# Substitutions in a minibinder against a ribosomal subunit interface protein

The target was a ribosomal subunit interface protein from Burkholderiaceae, or possibly one domain of it. The site lay mainly along a helix, where exposed hydrophobic side chains sat among arginines and glutamates.

Target sequence: MTLPLDISFRDFPYSKATEDAVIKQASSLARFQAEIVRCRVKLIQLPRQQTPIQSVRVHIDVMTRHDRHLSGHATGEDARAALCEAFREVEFALRREMVRGQSKATIGAKGGM

Starting binder, 92 residues: SDKEIEALAEGVLEKMGVDLPKEDKELIRDGMVEIFSKNPLLFELGQDAINKPDVAKEAIELILEQGAKLSSDPKARKAFAKALKKFEALNN

Folding the sequences together gives this model.
């Protein structure tokens, strides 16, 4: 897997297990790697508000070859579940962009928009 | 397989839940079979519509948009466009 992945821990404790979980989840994007210029994953420990349970937010930002920024995010008590959800959002966004890119090429050939 | 694609198209049509004449439903079903057969990414959007409730609405909208643009049958393209308009109204 040659996905250009950058992982950042912001007020969230680093662990090899969490880093490995990010890398494993990122494999779901491998088939899109030709379209991906950069994939940034940020894990952020949220400040406690009205709950005694700390939450983590995962942000994923993907830049594509066509200068599109796609994102996914999720919040949860379990970092692995939040990672899974955030990557699902990015995967869907990538699928959407590739589908629309294919239809633009088809419509452009017919003189459309 | 062909049976899998047909089943997916029927499932997406059911999930869409838009009140349409039978003729329009058949045009859309056949149009979905066509575009799912031609484009693995659209087939996967169909699976998203069935299997991922959190993105089902957007997946269905994308399928209807693409059918309105890419279906080879002009009647199907019109049926997709009509269904998209109704679907957006129902879900907004």
């Amino acid at each position: 897997m040659t996905l250009p992945l950058d992982i950042s821990f912001r007020d969230f404790p680093y662990s090899k297990a969490t880093e490995d979980a990010v890398i494993k989840q990122a494999s779901s994007l491998a088939r899109f790697q030709a379209e991906i210029v950069r994939c940034r994953v940020k894990l952020i420990q949220l400040p406690r508000q009205q709950t005694p349970i700390q939450s983590v937010r995962v942000h994923i930002d993907v830049m594509t070859r066509h200068d599109r920024h796609l994102s996914g995010h999720a919040t949860g008590e379990d970092a692995r579940a939040a990672l899974c959800e955030a990557f699902r959002e990015v995967e869907f966004a990538l699928r959407r962009e590739m589908v629309r890119g294919q239809s633009k090429a088809t419509i452009g050939a017919k003189g459309g928009m | 397989s062909d049976k899998e694609i047909e089943a997916l198209a029927e499932g997406v049509l059911e999930k869409m839940g838009v009140d349409l004449p039978k003729e329009d439903k058949e045009l859309i079903r056949d149009g979905m079979v066509e575009i799912f057969s031609k484009n693995p990414l659209l087939f996967e959007l169909g699976q998203d519509a069935i299997n991922k409730p959190d993105v089902a609405k957007e997946a269905i909208e994308l399928i209807l948009e693409q059918g309105a643009k890419l279906s080879s049958d002009p009647k199907a393209r019109k049926a997709f466009a009509k269904a998209l308009k109704k679907f957006e109204a129902l879900n907004n």

Every structure and outcome here was computed, and none was confirmed by experiment.

The binder's third and fourth helices covered target Phe92, Arg95, Met98 and Val99, with target Glu85 and Glu89 toward one end of the site and Gln102 and Ser103 at the other. Each mutant was built on the running best, initially the starting binder.

## L41F+L45K+K69H

In the binder's third helix, Leu41 touched target Arg95, Met98 and Val99, and Leu45 touched target Phe92, Arg95 and Val99. Lys69, in its fourth, lay against target Ile107. With these substitutions, the complex was predicted to be far less stable. No reliable pose emerged. A charge in the hydrophobic patch was a plausible cause, though none of the three was tested alone.

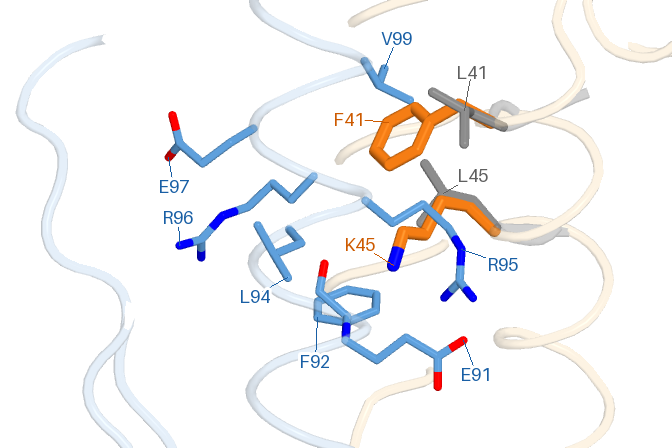
L41F and L45K overlaid on the earlier pose near target Phe92, Arg95 and Val99, with old side chains gray, new ones orange and target residues blue. The close-ups each come from a single predicted structure, whose polar contacts are dashed; the description keeps to bonds found in a majority of the models.

## N39T+D54Y+E65N

The binder's loop residue Asn39 hydrogen-bonded to target Gln102. In its fourth helix, Asp54 sat near the like-charged target Glu85, and Glu65 formed a salt bridge with target Arg100. This mutant was predicted to underperform the running best. Its placement was uncertain, but disturbing those polar links may have outweighed any relief from repulsion.

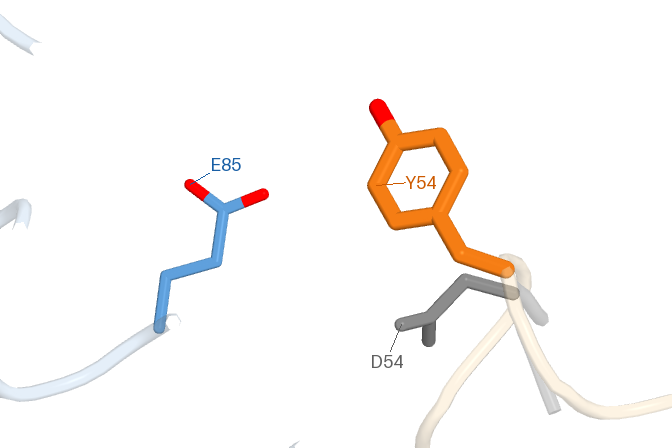
D54Y beside target Glu85.

## E14K

Glu14, in the binder's first helix, had no steady contact with the target. The predicted outcome against the running best was a wash, and Glu14 stayed. Lysine made no steady contact either, which probably explained the indifference, although binder Ala59 slipped off target Phe92.

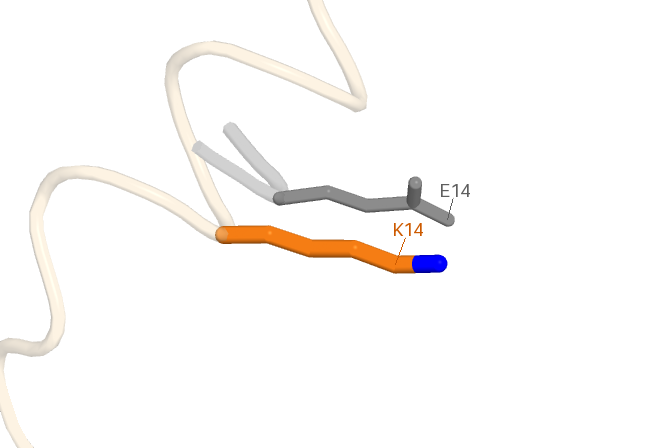
E14K, with no target residue near enough to draw.

## L41K

Binder Leu41 rested on target Arg95, Met98 and Val99. For this binder, L41K severely hindered predicted binding. The mutant could not be placed reliably, perhaps because lysine brought a positive charge next to an arginine and onto a nonpolar surface.

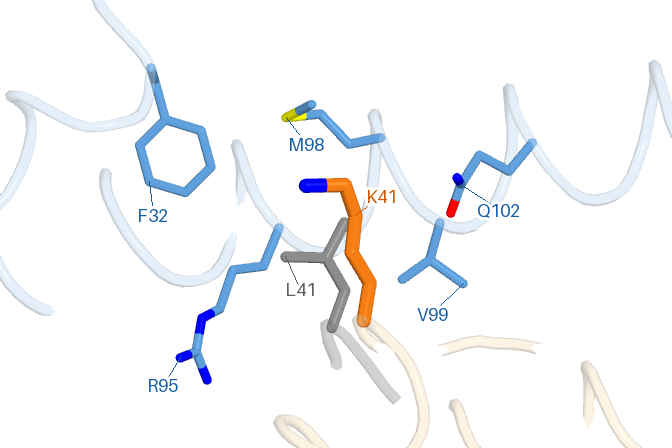
L41K among target Phe32, Arg95, Met98 and Val99.

## E58W

Glu58, in the binder's fourth helix, leaned on target Phe92 and paired with target Arg96. Tryptophan here was expected to make a far poorer binder than the running best. Its contacts were unresolved, but the indole could not keep the salt bridge and may have been too bulky.

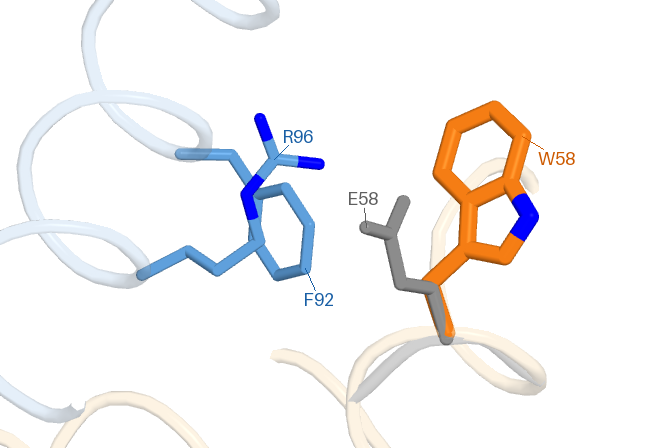
E58W overlaid on the earlier pose near target Phe92 and Arg96.

## A59Y

Next door, binder Ala59 touched target Phe92. Carrying A59Y, the binder was modelled as weaker than the running best. No clear arrangement emerged, and the space that fitted a methyl group may have been too tight for a ring.

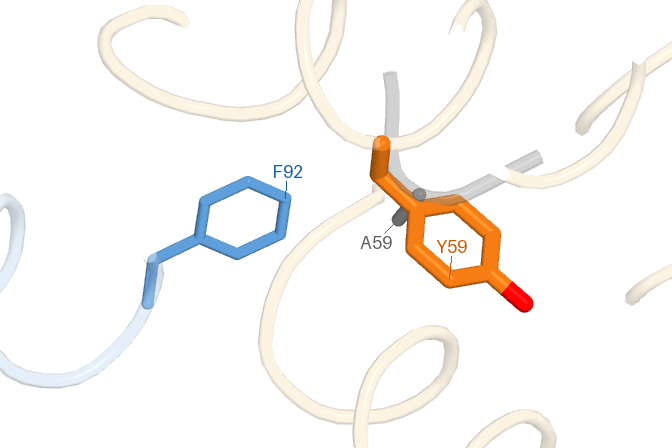
A59Y beside target Phe92.

## L62K

Leu62, in the binder's fourth helix, contacted target Phe92, Arg96 and Arg100. Once the binder acquired L62K, the predicted complex was much less stable. The pose was uncertain, with repulsion between lysine and the two arginines a likely reason.

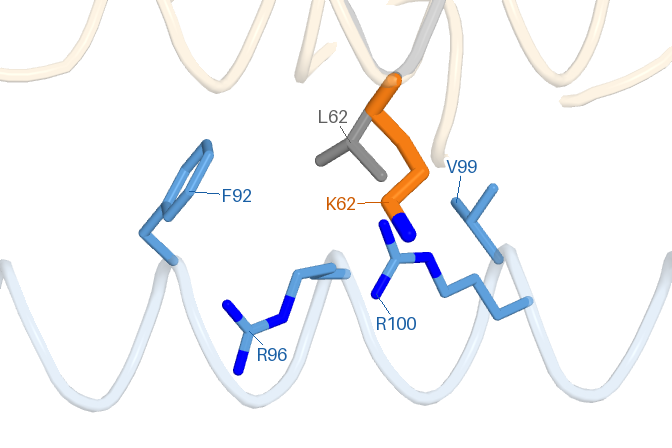
L62K overlaid on the earlier pose near target Phe92, Arg96 and Arg100.

## D54K

Binder Asp54 held a negative charge close to target Glu85. The binder with D54K was predicted to outbind the running best, and replaced it. Lys54 lay against target Glu89 and formed a salt bridge with it, while binder Asn51 and Lys52 gained hydrogen bonds to target Arg88. Some contacts lapsed, including the bridge from binder Glu65 to target Arg100, but turning repulsion into attraction apparently mattered more.

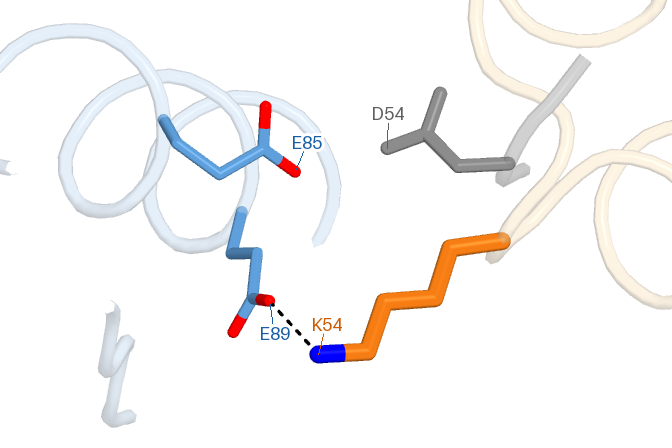
D54K near target Glu85 and Glu89.

## L41V+K54F+V55F

Binder Leu41 covered target Arg95, Met98 and Val99, binder Lys54 paired with target Glu89, and its neighbor Val55 touched target Phe92. The computed outcome against the running best was a loss. Val41 kept leucine's partners and Phe55 reached target Glu89 and Phe92, but Phe54 found no steady contact, and the hydrogen bonds to target Arg88 disappeared. Losing the salt bridge plausibly contributed.

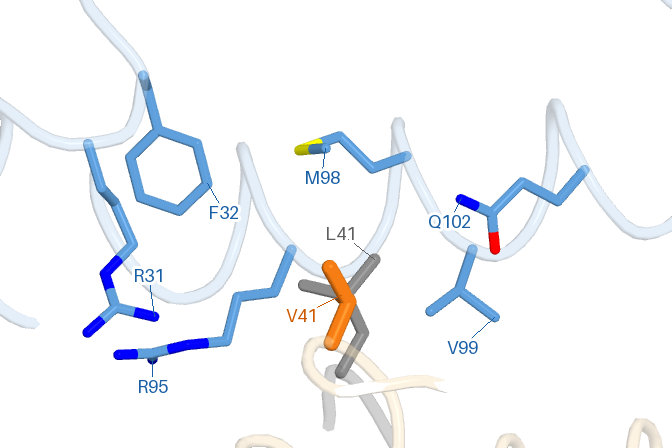
L41V among target Phe32, Arg95, Met98 and Val99.

## L41P

Binder Leu41 met target Arg95, Met98 and Val99 from within a helix. L41P was predicted to hinder binding greatly. There was no dependable pose. Proline has less reach and no backbone amide hydrogen, so both packing and helix geometry may have suffered.

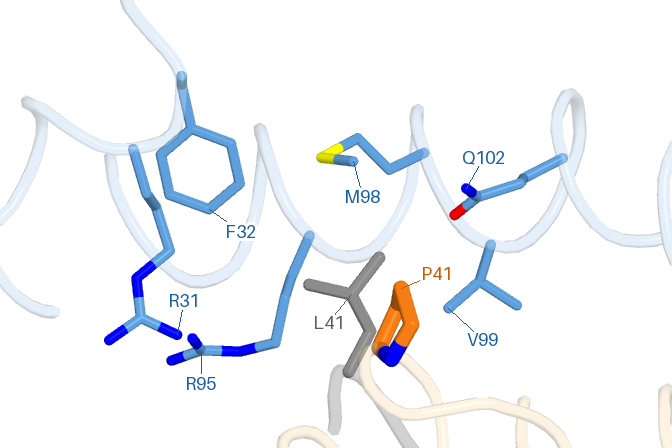
L41P near target Arg95, Met98 and Val99.

## N39K+K52Q+L62W

Binder Asn39 hydrogen-bonded to target Gln102, and binder Leu62 touched target Arg96. The binder's loop residue Lys52 lay against target Arg88, bonding to its backbone, close to the like-charged target Arg95. This combination was expected to give a far poorer binder. With no trustworthy pose, the effects of added charge, added bulk and altered hydrogen bonding could not be separated.

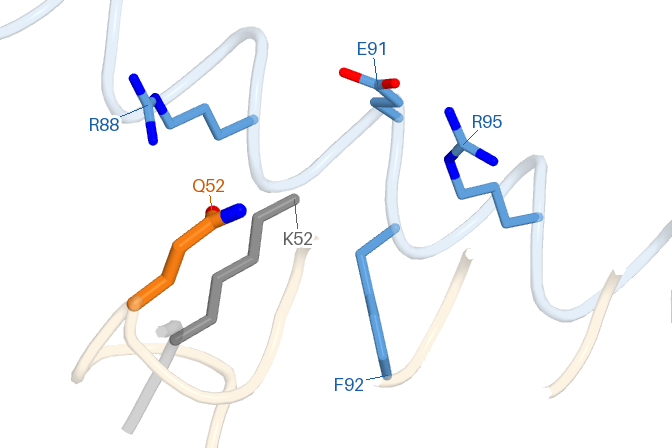
K52Q near target Arg88, Phe92 and Arg95.

## L41S

Binder Leu41 provided nonpolar cover for target Arg95, Met98 and Val99. Carrying L41S, the binder was predicted to be much weaker than the running best. Its placement was unresolved, and a small, polar serine presumably left that patch bare.

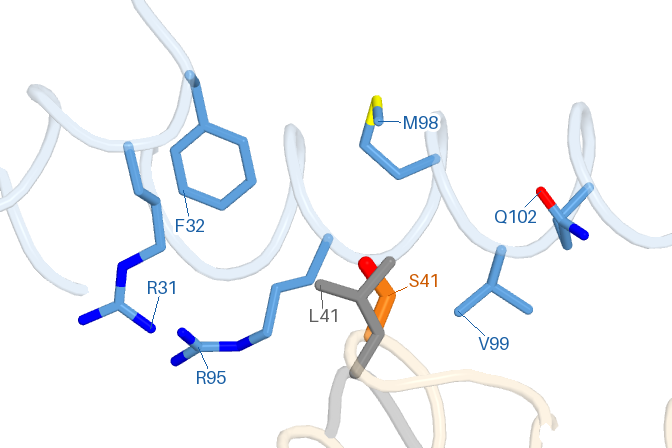
L41S near target Arg95, Met98 and Val99.

## L70T

Leu70, in the binder's fourth helix, had no steady target contact in the running best. With L70T, the modelled complex was about as stable as before, and leucine was kept. Threonine also lacked a steady partner, suggesting a peripheral position.

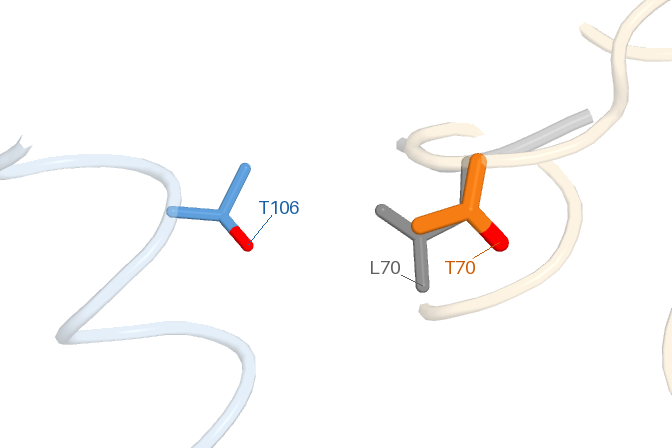
L70T near target Thr106.

## E44S

Glu44, in the binder's third helix, formed salt bridges with target Arg31 and Arg95. The binder with E44S underperformed the running best in the prediction. No reliable pose was found, probably because a short, neutral serine could not bridge those arginines.

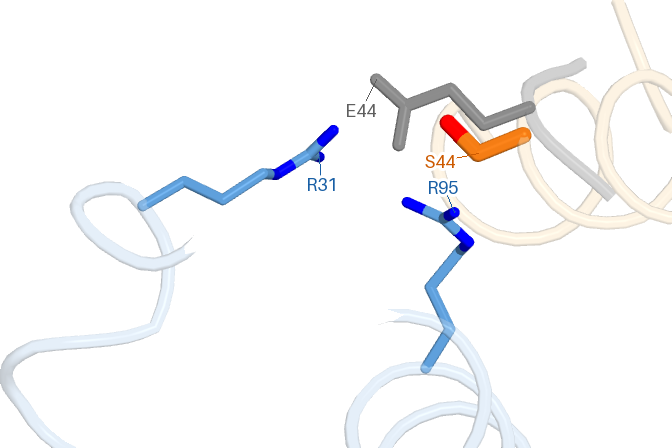
E44S beside target Arg31 and Arg95.

## L45F

Binder Leu45 sat among target Phe92, Arg95 and Val99. The predicted outcome was a gain, and this mutant became the running best. Phe45 kept those partners and added target Arg96, while binder Glu65 regained its bridge to target Arg100. The hydrogen bonds to target Arg88 were lost, but broader nonpolar contact may have more than compensated.

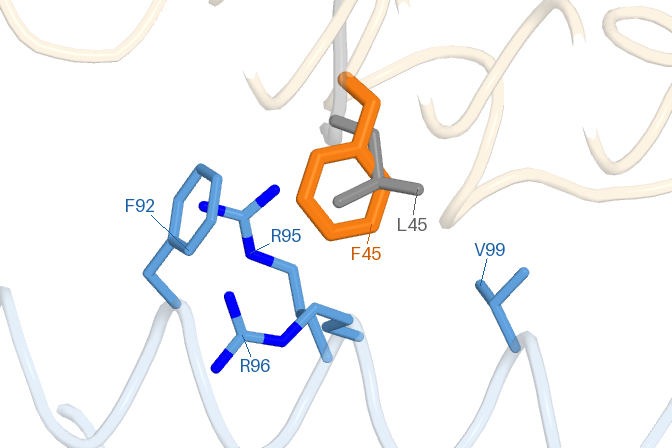
L45F among target Phe92, Arg95, Arg96 and Val99.

## Q66D

Gln66, in the binder's fourth helix, rested on target Val99 and hydrogen-bonded to target Ser103. For this binder, Q66D sharply hindered computed binding. Aspartate only grazed the valine and lost the hydrogen bond, likely being too short and poorly suited, as a charged residue, to a nonpolar neighbor.

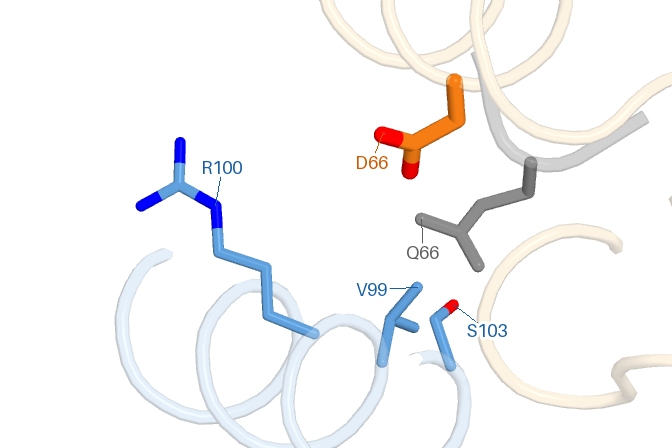
Q66D near target Val99, Arg100 and Ser103.

## F45I+K52Y+L62T

Binder Phe45 touched target Phe92, Arg95, Arg96 and Val99. Binder Lys52 sat near the like-charged target Arg95, and binder Leu62 contacted target Arg96, Val99 and Arg100. Together the substitutions gave a predicted better binder, and all three were carried forward.

Tyr52 lay across target Glu85, Arg88 and Glu89, hydrogen-bonding to both the side chain and backbone of Glu85. Ile45 held target Phe92, Arg95 and Val99, while Thr62 merely brushed target Arg96 and Arg100. Binder Lys54 also gained a hydrogen bond to the backbone of target His73. The new contacts and reduced repulsion may have outweighed lighter packing elsewhere, but no substitution could be credited individually.

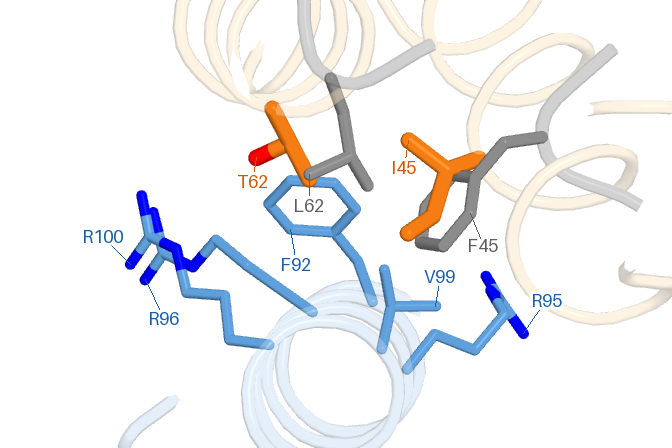
F45I and L62T near target Phe92, Arg95, Arg96, Val99 and Arg100.

## V55L

Binder Val55 touched target Phe92. Carrying V55L, the binder was predicted to be about level with the running best, so valine stayed. Leucine additionally reached target Arg88 and Glu89, but binder Tyr52 traded its hold on target Glu85 for a hydrogen bond to target Arg88. The gains and losses may have cancelled.

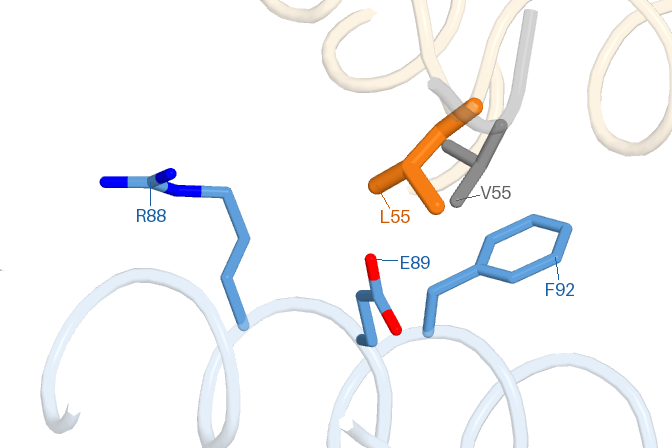
V55L beside target Arg88, Glu89 and Phe92.

## N39Y+Y52W+T62W

Binder Asn39 and Tyr52 hydrogen-bonded to target Gln102 and Glu85 respectively, while binder Thr62 skimmed target Arg96 and Arg100. With these substitutions, the complex was predicted to be far less stable. Each ring found a surface: Tyr39 on target Ser103, Trp52 on target Arg88, Glu89 and Phe92, and Trp62 on target Arg96 and Val99. However, those hydrogen bonds vanished, as did the bridge from binder Glu65 to target Arg100. Bulk was apparently a poor exchange for well-placed polar contacts.

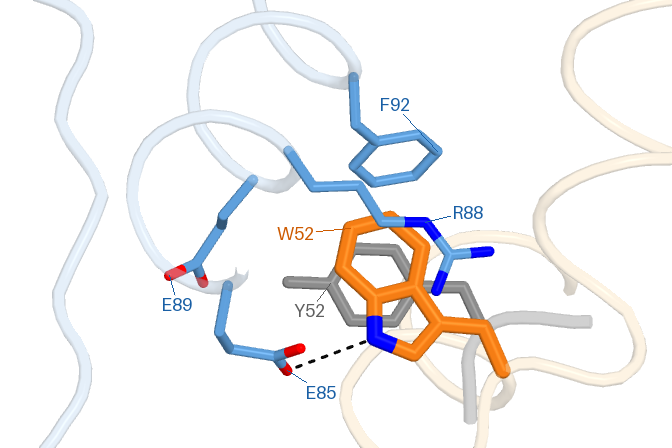
Y52W near target Glu85, Arg88, Glu89 and Phe92.

## The overall best and what the predictions favored

The best design came from the F45I+K52Y+L62T mutant. Relative to the start it carried L45I+K52Y+D54K+L62T and was predicted to bind far better, with a confidently modelled interface.

Final sequence: SDKEIEALAEGVLEKMGVDLPKEDKELIRDGMVEIFSKNPLLFEIGQDAINYPKVAKEAIETILEQGAKLSSDPKARKAFAKALKKFEALNN

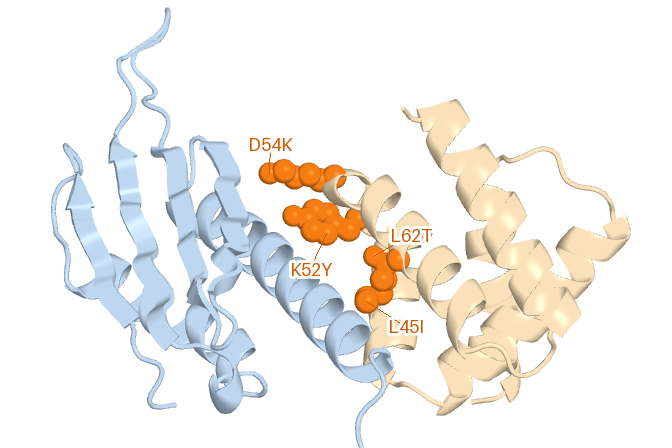
The whole final complex, with the target pale blue, the binder pale orange and side chains that differ from the start as orange spheres.

The predictions favored a hydrophobic center over target Phe92, Met98 and Val99, supplied by binder Leu41, phenylalanine or isoleucine at 45, valine or leucine at 55, and a small Ala59. Around it they favored complementary charges, with binder Glu44 facing target Arg31 and Arg95 and binder Lys54 facing target Glu89. Binder Glu58 beside target Phe92 and binder Gln66 reaching target Ser103 were both worth keeping. Binder Asn39, Tyr52, Thr62 and Glu65 belonged to the best design too, though the evidence for them came from combined substitutions.

On the binder, the predictions argued against lysine, serine or proline at 41, lysine at 62 beside the target's arginines, aspartate at 54 or 66, serine at 44, and large aromatic rings at 58 or 59.